An arginine on a helix, lying close to a like-charged arginine of the starting antibody, was the most distinctive residue of the site. The target was a NifU C-terminal domain-containing protein of the NIF FeS cluster assembly system, from an unclassified Porphyromonas, and the binder was an antibody Fv. All structures and binding effects were computed rather than measured.

Target sequence: MNALSFNTENVSEVLSKRVRPLLLQHGGDLELVEVKGKLIRVRFLGSCSSCPSLNDTMERVVQSIVREAFGDDTLQVALRQGVSEDLLQQAKAILRQRKLQP

Starting binder: VH: QVQLQESGPGLVKPSETLSLTCTVSGYSKARYYVEGWIRQPPGKGLEWIGSIFNRTVTEYNPSLKTRVTISVDTSKNQFSLKLSSVTAADTAVYYCARRVLETDEDGEITVGAFYIWGQGTMVTVSS VL: QSALTQPPSASGSPGQSVTISCTGTSSDIGRSNSISWYQQHPGKAPKLMIYEVSKRPSGVPDRFSGSKSGNTASLTVSGLQAEDEADYYCSSSALLIALVFGGGTKLTVL

The predicted pose of the binder on its target:
Amino acid sequence: MNALSFNTENVSEVLSKRVRPLLLQHGGDLELVEVKGKLIRVRFLGSCSSCPSLNDTMERVVQSIVREAFGDDTLQVALRQGVSEDLLQQAKAILRQRKLQP
Amino acid sequence: QVQLQESGPGLVKPSETLSLTCTVSGYSKARYYVEGWIRQPPGKGLEWIGSIFNRTVTEYNPSLKTRVTISVDTSKNQFSLKLSSVTAADTAVYYCARRVLETDEDGEITVGAFYIWGQGTMVTVSS
Amino acid sequence: QSALTQPPSASGSPGQSVTISCTGTSSDIGRSNSISWYQQHPGKAPKLMIYEVSKRPSGVPDRFSGSKSGNTASLTVSGLQAEDEADYYCSSSALLIALVFGGGTKLTVL
């Protein structure tokens, strides 16, 4: 039996080892938001967050990976739409300029 | 090493369903892979039809999405394409292909991004 | 229509270098590392020459190289040989499973 024990630490490990490398190939990333019961909530970052038509596909891919890793077909992954990396960098630049005032 | 071979009828009547099977042979240690179908009309370029990730998650070319189904039969090491309501515009060489995605022991993806291709099979849509 | 733009043709003499471009969006090219190049001789299946922008599969000569700058990926064939005459396609996998192809470039060796 190769299924992992289901807990937040192992969810984070699966996402880091099996999911993030796939997203990084495409200029994207993800972060774990919470684990609540059988629900794993994540947020896509970078180019993945700016492609809403493909976010559903990636949600299903992540769900397939975690279900396999924990041997539990009842696990559900829900995505929360993230801020695009371009918008985030622009916002950070604006905030840095405003910090020069105080 | 992995080999792919397409099979299915070479002639399909208009309005019917084109049905092809790709048989996967050989050994692969890959944990994850993407299997897909690509076509090439005579004298034209390559067109992606659709893919399936790890036997469960499908994605289709939006221009074909309403007519395409990709499925897997793991007991036979096969994956299949069905394209409904065909017309002469669907006449093409059809290729199956596989992309291997793997994570090594250190967690780094070894993207053996080989699309291993079948030889292709010509499908003609004609009365 | 192709989402990736390639010149329809390119040519060079034996021993020269030829570069084929592939231009797309920031999501298909600029921010993507899943860019590949395929060689196709007439009547044959495509053969992978370059993956992940610049990596060569085993058995592909090092005179084939790939690079990317901004939203344009490039395939360079140096030391051009007669057998390099073929069609060349770029592709991008913007989100793991979806693919887009360029329209193809016919490379002629003069």

Numbering runs sequentially along each chain, and residues marked heavy or light belong to the binder. Each step was compared with the parent, the best design up to that point.

## Step 1

With light Ser27 to Gly and light Ser34 to Thr, the binder likely ranked alongside the parent, which was retained. Light position 27 in CDR-L1 stayed clear of the target. At light position 34, a hydrogen bond to target His26 gave way to packing against target Gln25 and His26, apparently an even trade.

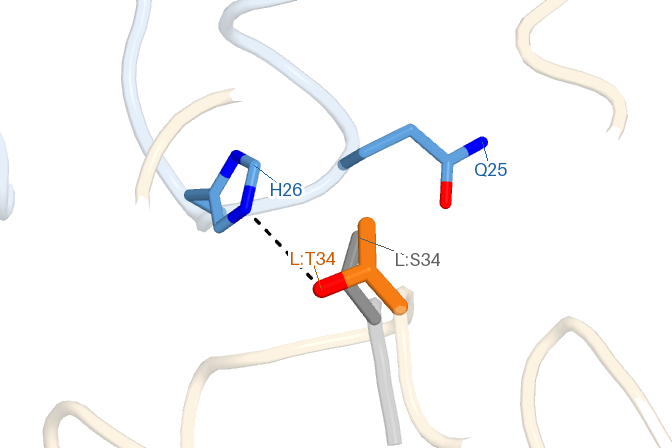
Light Ser34 to Thr beside target Gln25 and His26, with the old side chain gray, the new one orange and target residues blue. Only one of the repeated predictions is pictured each time, with dashes for its possible hydrogen bonds; the text follows the consensus of the predictions, so the two can differ.

## Step 2

Taken alone, heavy Ile109 to Leu was predicted to tighten binding, and the variant became the parent. In CDR-H3, the isoleucine had rested against target Pro21. Leucine reached target Arg18 and Leu22 as well and formed a main-chain hydrogen bond with target Lys17. Heavy Asp106 also gained a backbone bond to that lysine. Branching farther from the backbone probably let leucine settle more fully against this helix.

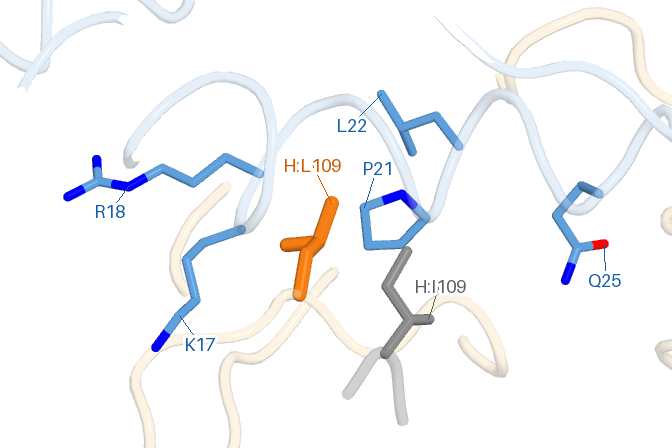
Heavy Ile109 to Leu with target Lys17, Arg18, Pro21, Leu22 and Gln25.

## Step 3

Once heavy Tyr32 to Glu, heavy Asp106 to Tyr, light Asn33 to Trp and light Leu96 to Trp were introduced, binding was expected to decrease sharply. No reliable pose emerged. In the parent, heavy Tyr32 had hydrogen-bonded to target Arg18 and Glu68, while light Asn33 and Leu96 met target Gln25 and Leu22, respectively. Charge repulsion or crowding was plausible, but no single swap could be blamed.

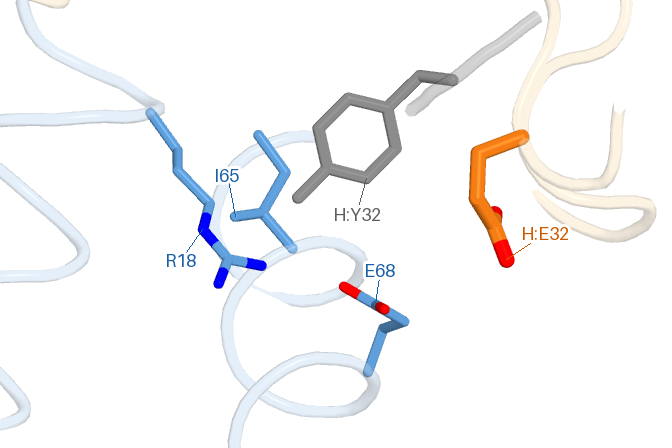
Heavy Tyr32 to Glu, overlaid on the parent's pose, with target Arg18, Ile65 and Glu68.

## Step 4

With heavy Leu109 to Val, the binder likely ranked below the parent. Valine only grazed target Lys17, losing the main-chain bond and the packing against target Arg18, Pro21 and Leu22. Although still hydrophobic, it was probably too short to span the patch.

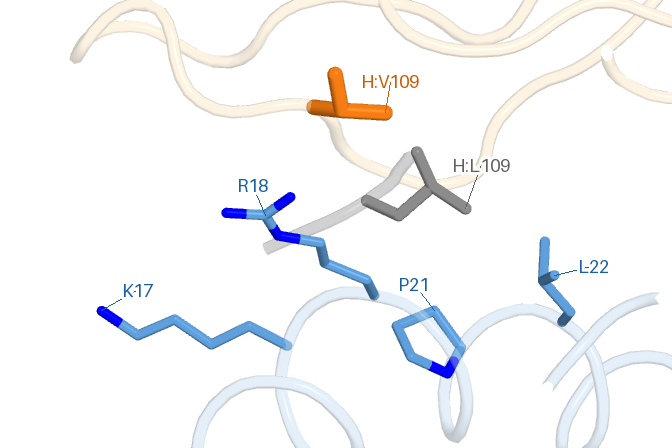
Heavy Leu109 to Val with target Lys17, Arg18, Pro21 and Leu22.

## Step 5

Together, heavy Asn54 to Gly and heavy Val57 to Tyr were predicted to weaken binding greatly. These CDR-H2 residues had supplied a hydrogen bond to target Ser64 and packing against target Arg60 and Val61, respectively. The variant could not be placed with confidence. Glycine may have loosened the loop, or the tyrosine ring may have been too large for valine's place.

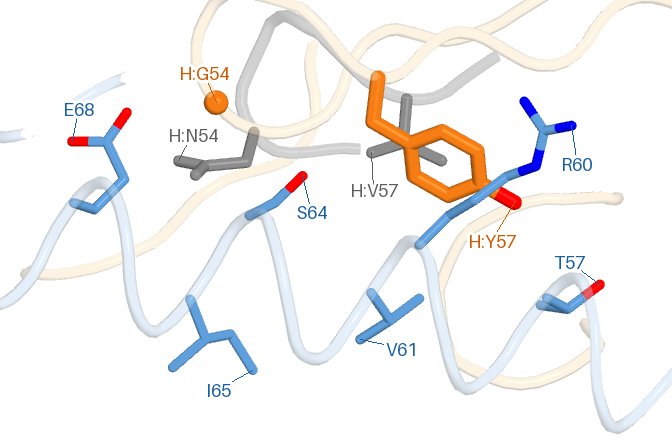
Heavy Val57 to Tyr and Asn54 to Gly near target Arg60, Val61, Ser64 and Glu68.

## Step 6

After heavy Thr58 to Tyr and light Ser32 to Thr, binding was expected to decrease. Heavy position 58 kept its backbone bond to target Arg60, and light Thr32 gained a hydrogen bond to the backbone of target Gln25. Neighbouring light Asn33 stopped packing against that glutamine, but the contacts did not clearly explain the decline.

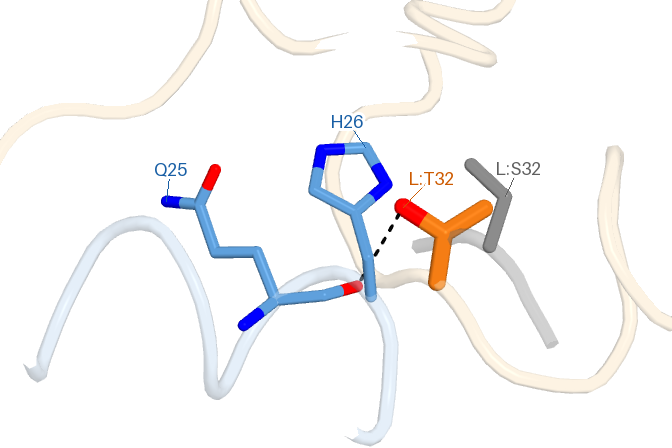
Light Ser32 to Thr with target Gln25 and His26.

## Step 7

With heavy Glu108 to Thr, heavy Val111 to Ala, light Arg31 to Gly and light Ser34 to Ala, the binder likely ranked level with the parent, which stayed in place. Heavy position 108 remained peripheral, and heavy Ala111 gave up most of valine's contact with target Pro21, Leu22 and Gln25. Light Ala34 replaced hydrogen bonding to target Gln25 with packing. Light Gly31 traded contact with target Ser47 for a main-chain bond to target Gly27. Gains and losses may have cancelled.

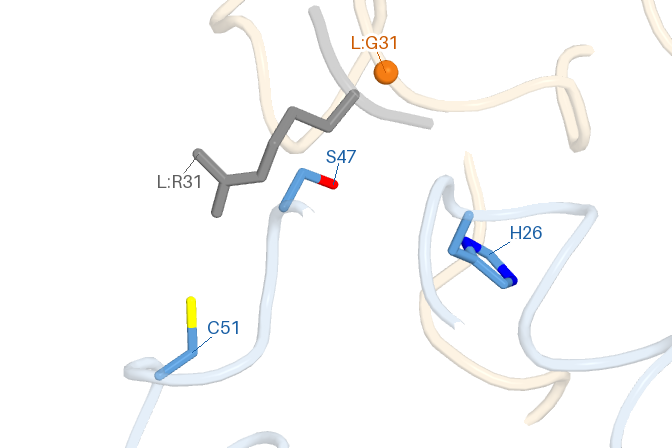
Light Arg31 to Gly near target His26, Ser47 and Cys51.

## Step 8

As a pair, heavy Arg31 to Thr and heavy Val111 to Asp were predicted to give much weaker binding. Threonine removed the like-charge pairing with target Arg18, but also a salt bridge to target Glu68. Aspartate kept contact with target Gln25 while losing target Pro21 and Leu22, nonpolar partners poorly suited to a carboxylate. Heavy Tyr32 also lost its bond to target Glu68. Either swap could have been responsible.

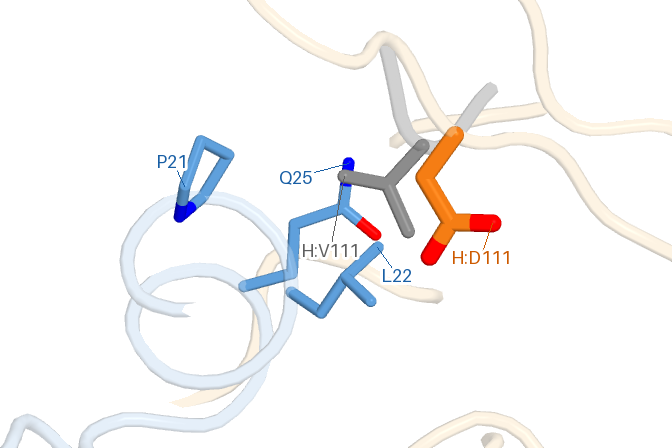
Heavy Val111 to Asp with target Pro21, Leu22 and Gln25.

## Step 9

Once light Leu95 was changed to Asp, binding was expected to fall steeply. This CDR-L3 leucine had nestled against target Leu54, Thr57 and Met58, and the variant yielded no dependable pose. Aspartate is similar in shape but charged, so the likely cause was the cost of stripping water from it against a largely hydrophobic surface.

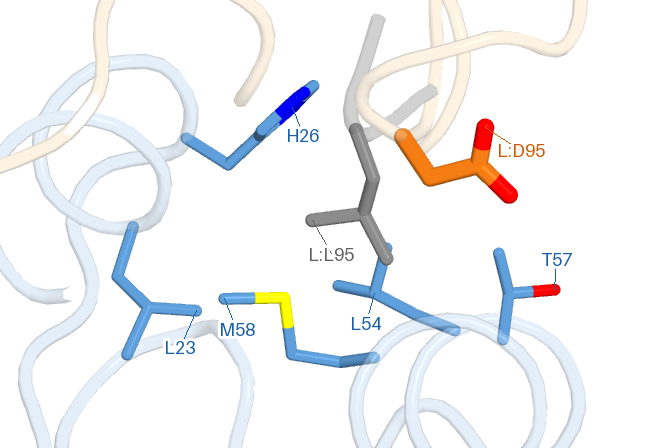
Light Leu95 to Asp, overlaid on the parent's pose, with target Leu23, His26, Leu54, Thr57 and Met58.

## Step 10

With heavy Thr103 to Leu and heavy Glu108 to Ile, the binder likely ranked above the parent, and both swaps were carried forward. The original CDR-H3 residues had made little or no contact. Heavy Leu103 now lay against target Arg18, and heavy Ile108 against target Lys17. Arginine and lysine carry hydrocarbon stems beneath their charged tips, which probably explains why nonpolar partners suited them. The two contributions were not separated.

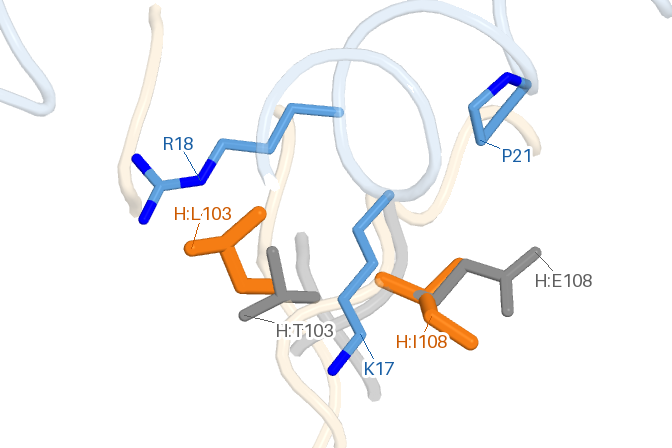
Heavy Glu108 to Ile and Thr103 to Leu with target Lys17, Arg18 and Pro21.

## Step 11

Taken together, heavy Val111 to Pro and light Leu96 to Val were predicted to bind about as tightly as the parent, and were not adopted at this step. Proline kept contact with target Leu22 and Gln25 but not Pro21, while light Val96 still met target Leu22. Packing gained elsewhere, including heavy Phe53 against target Ser64, may have been offset as heavy Thr58 and Glu59 lost their bonds to target Arg60.

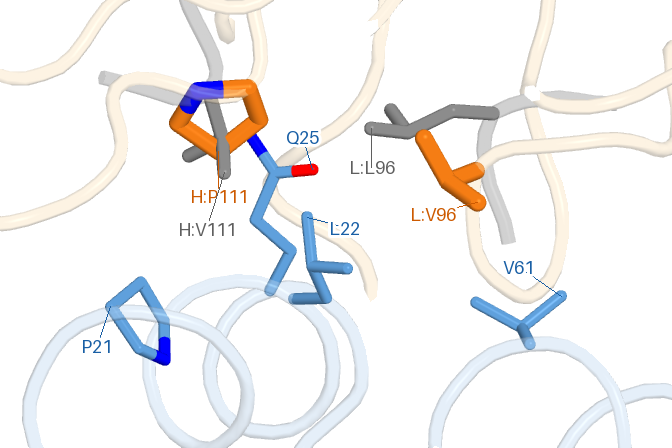
Heavy Val111 to Pro and light Leu96 to Val with target Pro21, Leu22, Gln25 and Val61.

## Step 12

When heavy Thr110 to Lys and heavy Tyr115 to Asp were combined with heavy Val111 to Pro and light Leu96 to Val, binding was expected to increase. All four entered the parent. The proline and valine made the same contacts as in step 11, but this time the bonds to target Arg60 were not lost. The comparison pointed to heavy Lys110, heavy Asp115 or both. Neither position touched the target consistently before or after, so any effect was presumably indirect, perhaps through the shape of CDR-H3.

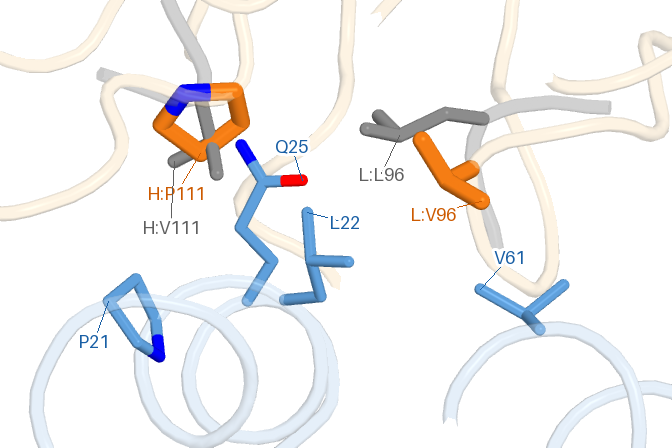
Heavy Val111 to Pro and light Leu96 to Val in the four-swap variant, with target Pro21, Leu22, Gln25 and Val61.

## Step 13

With heavy Asp106 to Gln and light Arg31 to Gln, the binder likely ranked alongside the parent, which was kept. Heavy Gln106 preserved the bond to target Lys17, consistent with its being made through the backbone. Light Gln31, like the arginine, only brushed target Gln25, His26, Gly27 and Ser47.

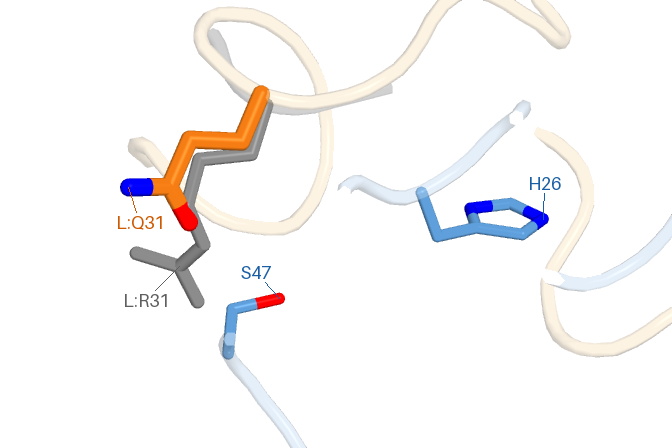
Light Arg31 to Gln near target His26 and Ser47.

## Step 14

On its own, heavy Leu109 to Ser was predicted to loosen binding markedly. The main-chain bond to target Lys17 and the packing against target Arg18 and Leu22 disappeared, leaving only faint contact with target Pro21. Small and polar, serine apparently offered neither the reach nor the nonpolar surface this patch favored.

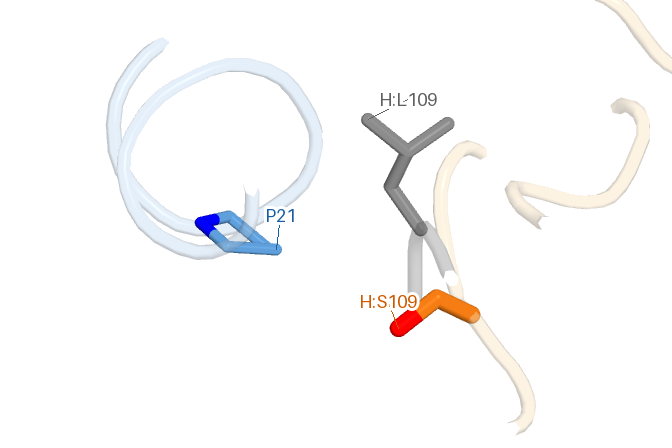
Heavy Leu109 to Ser near target Pro21, with the parent overlaid on the new pose.

## Step 15

After heavy Thr58 to Pro, binding was expected to stay level, and the parent was unchanged. The backbone bond to target Arg60 dwindled to a slight touch, while light Ile97 gained contact with target Val61. The bond therefore seemed dispensable, or was compensated.

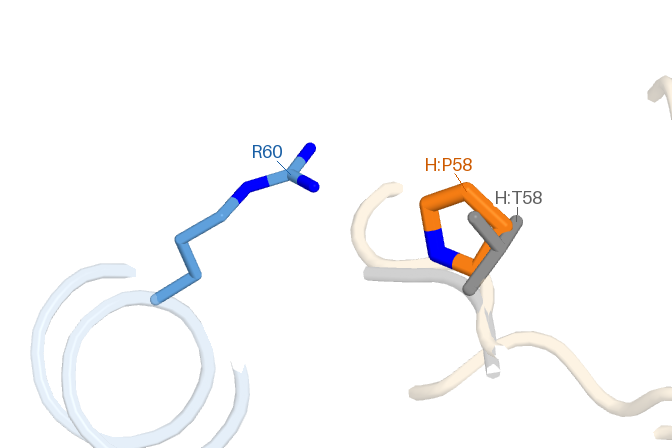
Heavy Thr58 to Pro beside target Arg60.

## Step 16

With light Arg31 to Ser, the binder likely ranked even with the parent, and the swap was not kept. Serine still skimmed target Gln25, His26 and Gly27 but no longer reached Ser47. The arginine's length and charge apparently added little at this edge.

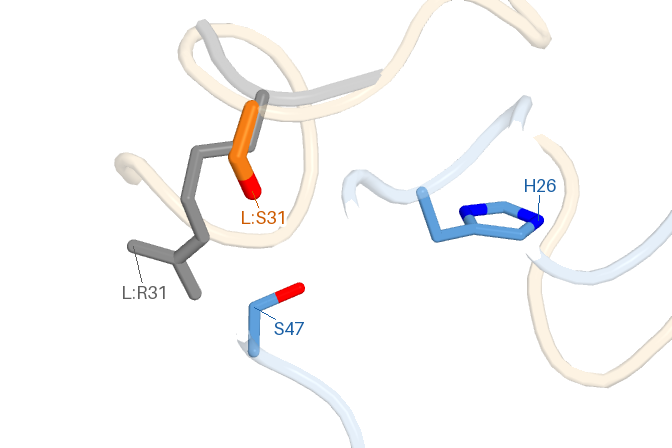
Light Arg31 to Ser near target His26 and Ser47.

## Step 17

Taken alone, light Arg31 to Tyr was predicted to leave binding about as tight as in the parent, which was retained. Glancing contacts gave way to a main-chain bond with target Gly27. Glycine had made the same bond in step 7, suggesting that it needed no particular side chain.

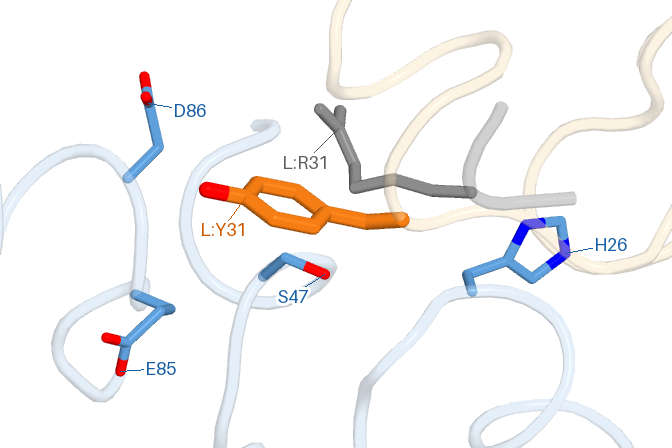
Light Arg31 to Tyr near target His26, Ser47, Glu85 and Asp86.

## Final design and target preferences

The best design came from step 12 and was predicted to bind far better than the start, with a confidently modelled interface. It carried heavy Leu103, Ile108, Leu109, Lys110, Pro111 and Asp115, together with light Val96.

Final binder: VH: QVQLQESGPGLVKPSETLSLTCTVSGYSKARYYVEGWIRQPPGKGLEWIGSIFNRTVTEYNPSLKTRVTISVDTSKNQFSLKLSSVTAADTAVYYCARRVLELDEDGILKPGAFDIWGQGTMVTVSS VL: QSALTQPPSASGSPGQSVTISCTGTSSDIGRSNSISWYQQHPGKAPKLMIYEVSKRPSGVPDRFSGSKSGNTASLTVSGLQAEDEADYYCSSSALVIALVFGGGTKLTVL

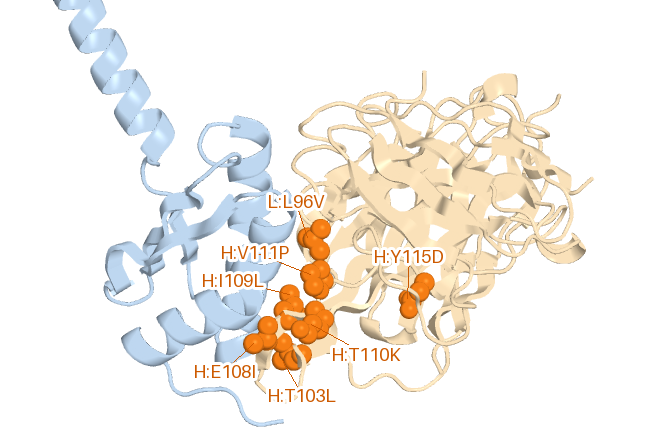
The final complex, with the target pale blue, the binder pale orange and side chains that differ from the start as orange spheres.

The predictions favored nonpolar cover over the target helix bearing Lys17, Arg18 and Leu22. Leucine outperformed isoleucine, valine and serine at heavy position 109, and heavy Leu103 and Ile108 helped as a pair. Compact nonpolar residues suited heavy position 111 and light position 96, both facing target Leu22. Light position 95 favored leucine over aspartate beside target Leu54 and Thr57.

On the other side of the site, the favored designs kept aromatic heavy Tyr32 and Phe53 against target Ile65, heavy Val57 against target Arg60 and Val61, and heavy Arg31 paired with target Glu68. These were never changed singly, so their individual importance remained uncertain. Light position 31 tolerated varied side chains without gain.

The predictions argued most directly against shortening heavy Leu109 or placing a negative charge at light position 95. With less certainty, because the swaps came in groups, they also disfavored acidic residues at heavy positions 32 and 111, and large aromatic rings at heavy position 57 and light positions 33 and 96.